Researcher: The target is a bacterial DsrE family protein.

Target sequence: MKTTAVIISQSPLKTLRVAEALRMSVGLTLCDDAVRIVFVDDGVYTLLHTEPARVGMPEYSRHVRTLKDLGHAIYAERESLEERGLERISFKPEIVSRAEVIRLLLDSDAVIRY

Starting binder: NRREELLRKIYVIKKKFRDLFNKYIKENEGKLDPKEVKKLLRRFEKAYEEFLKQAKNASIEEIKKLFLDFVDVAFDVYSKLIKQVEEADEANQ

Modeller: Every structure and change in binding discussed here is computed, not measured.

Researcher: The binder's K16, in helix 1, only grazes the target's L70. What happens to binding with K16→G?

Modeller: Predicted binding drops sharply, and the binder can no longer be placed reliably. So faint a contact hardly explains that; flexible glycine may destabilize the helix. The starting design remains the reference.

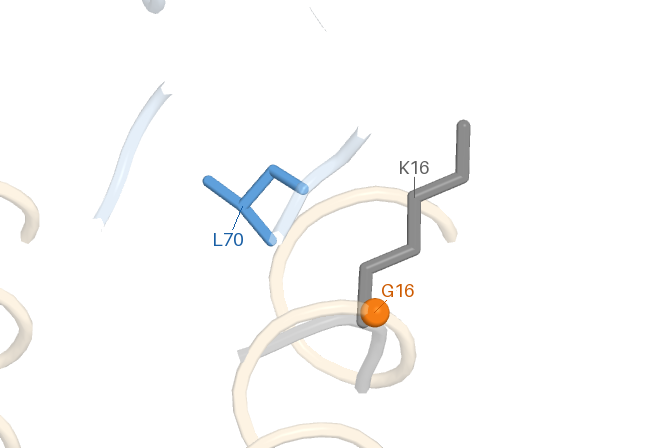
K16→G beside the target's L70, with the old side chain gray, the new one orange and target residues blue. In every panel, a dashed line is a polar contact in that particular model; a bond that most other predictions lack is treated as absent in the text.

Researcher: I82, in helix 3, rests against the target's R65. Estimate whether I82→M improves, impairs or maintains binding.

Modeller: It likely improves it. Methionine keeps R65 and also reaches the target's R62, probably because its longer, flexible chain can lie along the arginines' hydrocarbon stems. This becomes the reference.

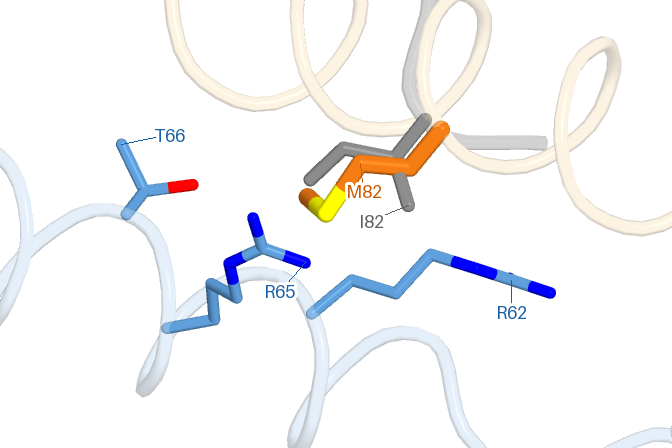
I82→M with the target's R62, R65 and T66.

Researcher: L6, in helix 1, packs against the target's L30. Does L6→N weaken the interaction?

Modeller: Yes, it is predicted to weaken greatly. Asparagine hardly reaches L30, and a polar amide is presumably a poor partner for leucine. We keep L6.

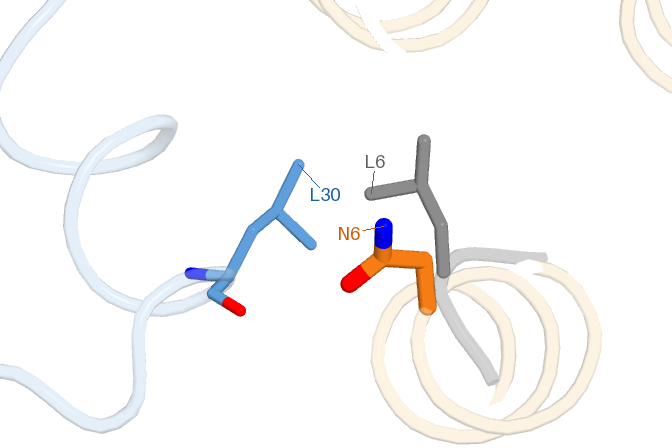
L6→N near the target's L30.

Researcher: In helix 3, F67 covers the target's V26 and L30, and E86 forms a salt bridge with its R62. Should I expect F67→V with E86→D to boost binding?

Modeller: No, expect a steep decline. Neither shorter side chain keeps a steady contact, and the binder's K9 loses its salt bridge to the target's D32. Reach may matter at both positions, though their effects can't be separated. Neither swap stays.

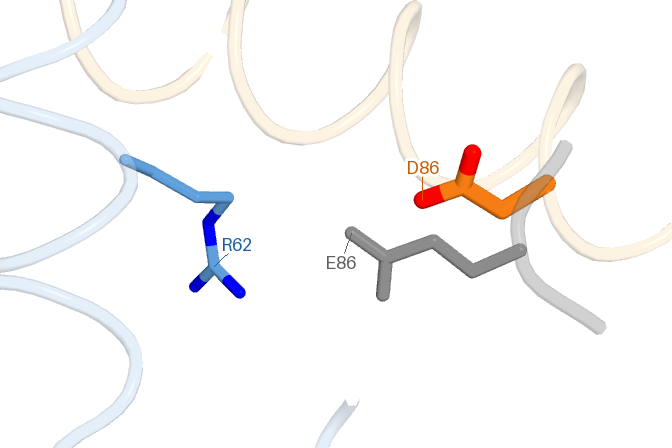
E86→D near the target's R62.

Researcher: In helix 3, S79 touches the target's R62, and M82 lies along R62 and R65. What happens with S79→E and M82→D?

Modeller: Predicted binding falls heavily, with no dependable bound arrangement. Acids might seem to suit arginines, but these positions may need close packing more than charge. The reference stands.

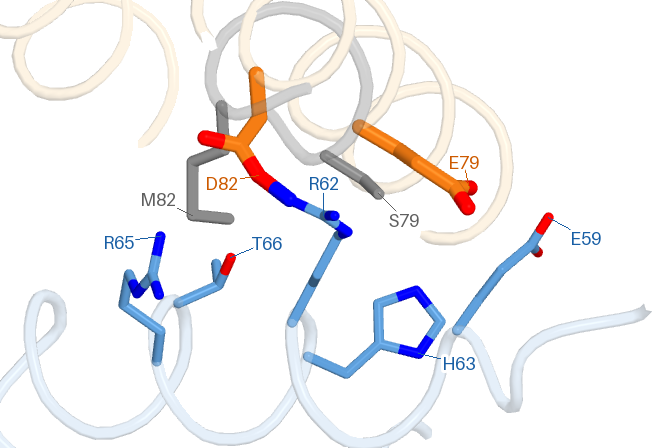
S79→E and M82→D with the target's E59, R62, H63, R65 and T66.

Researcher: I13, in helix 1, contacts the target's L30, while K64, in helix 3, has no steady partner. How would you rate I13→Q with K64→F?

Modeller: Binding likely improves. Q13 sits against the target's V26, and F64 covers its M24, G27 and L30. The binder's D69 also gains a salt bridge to the target's R23. The ring plausibly exploits space left by tiny G27, but neither swap is tested alone. Both enter the reference.

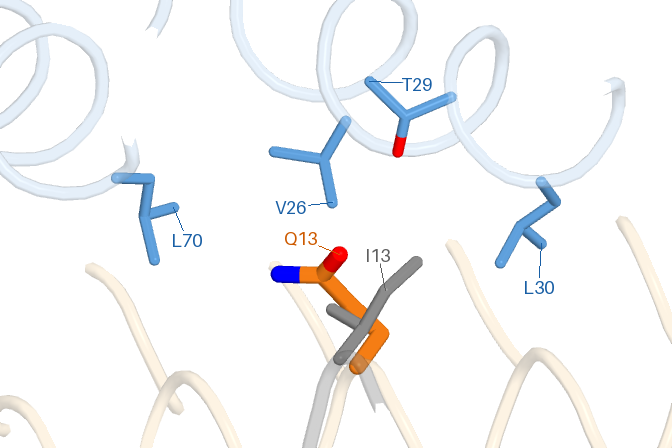
I13→Q with the target's V26, T29, L30 and L70.

Researcher: The binder's Y24, in helix 1, just brushes the target's R65. Does Y24→F weaken the interaction?

Modeller: No, the predicted interaction is essentially unaffected. Phenylalanine brushes R65 just as lightly, so the hydroxyl seems to contribute little. The reference keeps Y24.

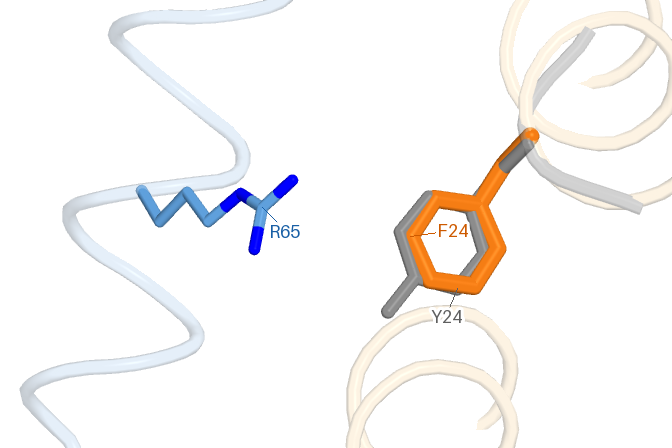
Y24→F beside the target's R65.

Researcher: In helix 3, L68 meets the target's R23 and M24, and V71 meets its R23 and V26. Should L68→Q with V71→F boost binding?

Modeller: No, expect a large decline. Q68 only skims R23 and the target's G27, while F71 retains just V26. The binder's Q13 and F17 both lose V26, so the bulky ring may displace helix 1, though the polar glutamine could also be responsible. Both swaps are dropped.

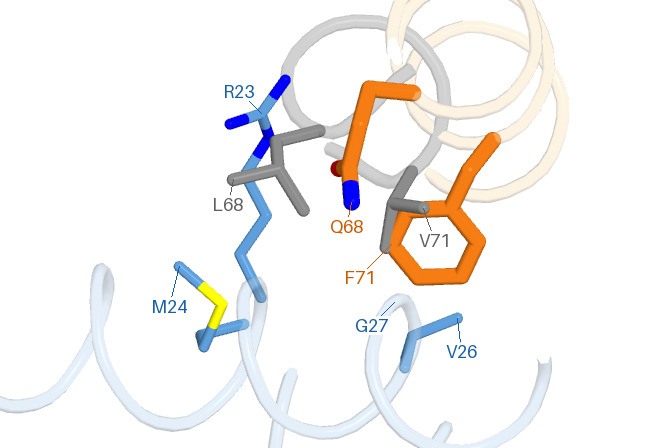
L68→Q and V71→F with the target's R23, M24, V26 and G27.

Researcher: Also in helix 3, D76 grazes the target's H63, and E86 pairs with its R62. What happens with D76→Y and E86→R?

Modeller: Predicted binding decreases. Y76 still only grazes H63. R86 touches R62 but brings positive charge against positive, and the binder's S79 and M82 lose that arginine. Repulsion is a plausible cause, though not isolated. The reference is unchanged.

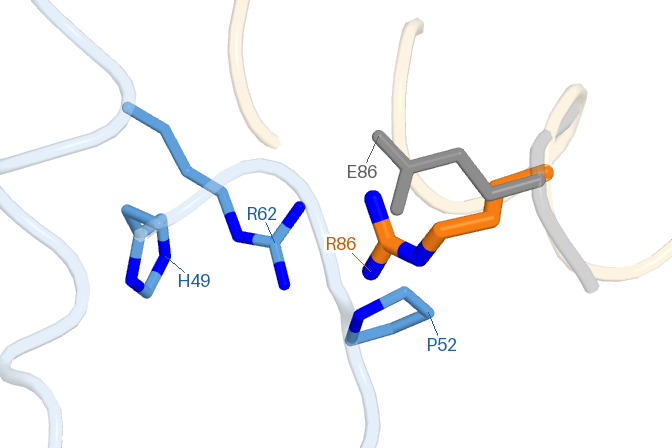
E86→R with the target's H49, P52 and R62.

Researcher: L20, in helix 1, lies against the target's D69 and L70, and L68 against its R23 and M24. What is your estimate for L20→V with L68→P?

Modeller: They likely impair binding severely. V20 keeps both partners, but P68 hardly touches R23, and the binder's F64 loses the target's M24 and G27. Proline lacks the backbone hydrogen a helix needs, so it may distort helix 3. Neither is kept.

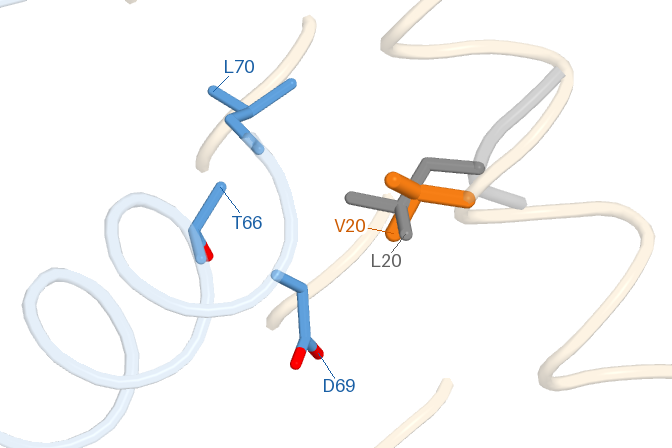
L20→V with the target's T66, D69 and L70.

Researcher: Do L68→H, at that same R23 and M24 contact, and M82→H, beside the target's R62 and R65, weaken the interaction?

Modeller: Yes, substantially, in the prediction. H82 hydrogen-bonds to R65 but gives up R62. H68 only skims R23, and the binder's F64 again loses M24 and G27. That recurrence suggests leucine helps seat the ring, although another swap accompanies it each time. We retain L68 and M82.

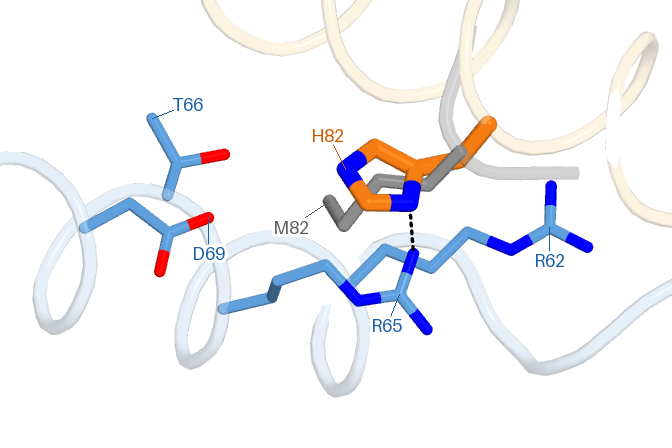
M82→H with the target's R62, R65, T66 and D69.

Researcher: Should L20→Q alone boost binding, replacing the leucine that touches the target's D69 and L70?

Modeller: No, expect a large decline. Glutamine keeps the target's D69 but loses L70, and the binder's own D69 loses its salt bridge to the target's R23. Nonpolar contact with L70 probably matters here. L20 stays.

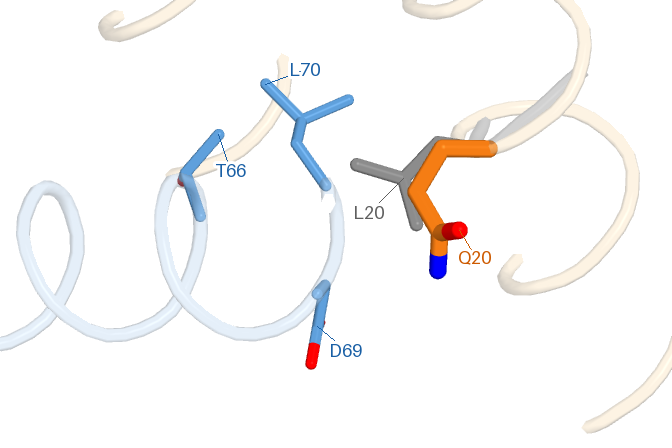
L20→Q with the target's T66, D69 and L70.

Researcher: What happens with L20→P at that spot, plus D76→G, which removes the side chain grazing the target's H63?

Modeller: Predicted binding decreases, though less drastically. P20 keeps L70 but loses the target's D69, G76 remains barely in contact, and the binder's D69 again parts from R23. Both new residues tend to destabilize helices, so either could contribute. The reference holds.

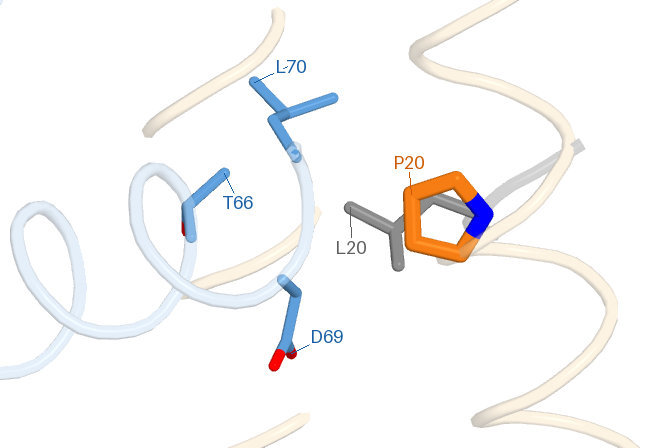
L20→P with the target's T66, D69 and L70.

Researcher: In helix 1, Q13 rests on the target's V26, and K16 brushes its L70. How do you rate Q13→F with K16→S?

Modeller: They likely impair binding badly. F13 keeps V26, but the binder's F17 loses it, and S16 has no steady contact. The new ring may crowd F17, or serine, like glycine, may support the helix poorly. Neither carries forward.

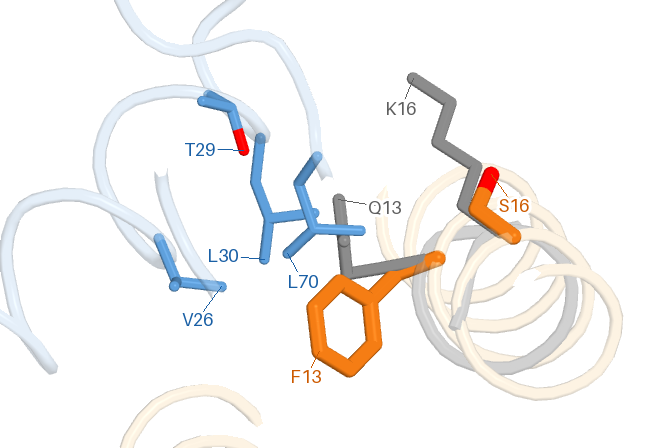
Q13→F and K16→S with the target's V26, T29, L30 and L70.

Researcher: L6 sits against the target's L30, and D76 lightly touches its H63. Do L6→Q and D76→S weaken the interaction?

Modeller: Yes, it is predicted to weaken. Neither new residue holds a steady contact. As with asparagine, a polar residue at position 6 gives up the L30 packing, which probably explains some of the loss. The reference stays.

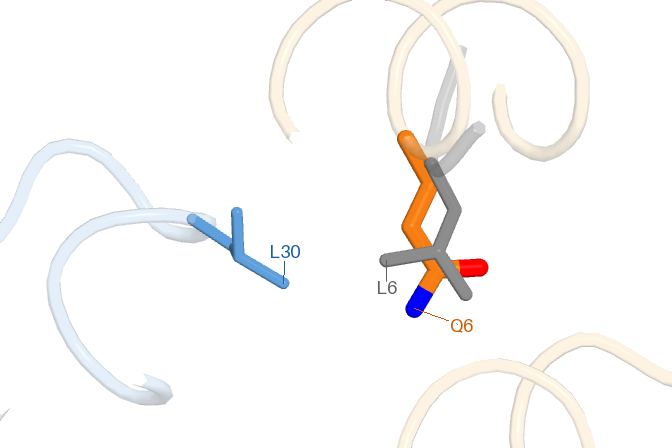
L6→Q near the target's L30.

Researcher: K16 grazes the target's L70, and L20 packs against its D69 and L70. Should I expect K16→V with L20→K to boost binding?

Modeller: No, expect a steep decline, with no reliable placement of the binder. Valine is a poorer helix former than lysine, and a charge at position 20 may suit L70 badly, but there are no trustworthy contacts to check. Both are discarded.

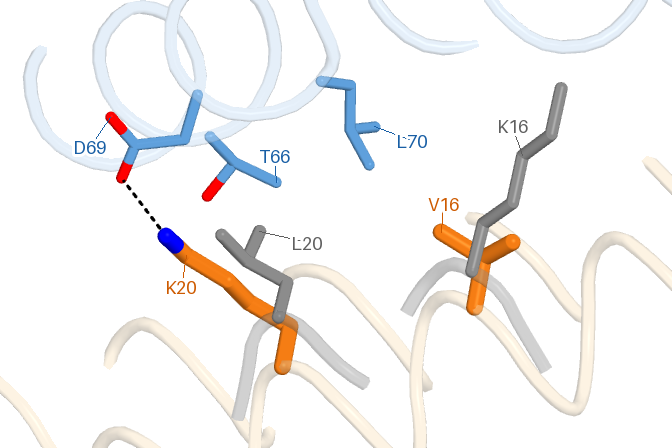
K16→V and L20→K with the target's T66, D69 and L70.

Researcher: Which design comes out best overall?

Modeller: The one carrying I13→Q, K64→F and I82→M. It is predicted to bind far better than the starting design, with a confidently modelled interface.

Final binder: NRREELLRKIYVQKKKFRDLFNKYIKENEGKLDPKEVKKLLRRFEKAYEEFLKQAKNASIEEIFKLFLDFVDVAFDVYSKLMKQVEEADEANQ

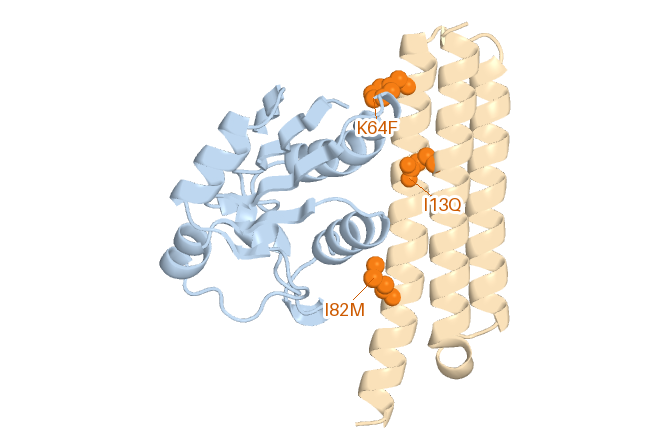
The final complex, with the target pale blue, the binder pale orange and side chains that differ from the start as orange spheres.

Researcher: What does this target want from a binder?

Modeller: The predictions favor nonpolar cover for the target's M24, V26, G27, L30 and L70, supplied by the binder's L6, I10, F17, L20, F64, F67, L68 and V71. The binder's F75, never swapped, spans both contacted target helices, with Y78 nearby hydrogen-bonding to the target's D69.

Around that core, they favor complementary charges: the binder's D69 and D72 at the target's R23, E86 at its R62, and K9 at its D32. Flexible methionine at binder position 82 suits the target's R62 and R65.

They argue against polar replacements for the binder's L6 and L20, and against exchanging K16 for a poor helix former, despite its faint contact. Less certainly, because these swaps come in pairs, they disfavor replacing L68, shortening F67 or E86, adding rings at 13 or 71, and placing prolines in the helices, acids at 79 and 82, or a positive charge at 86.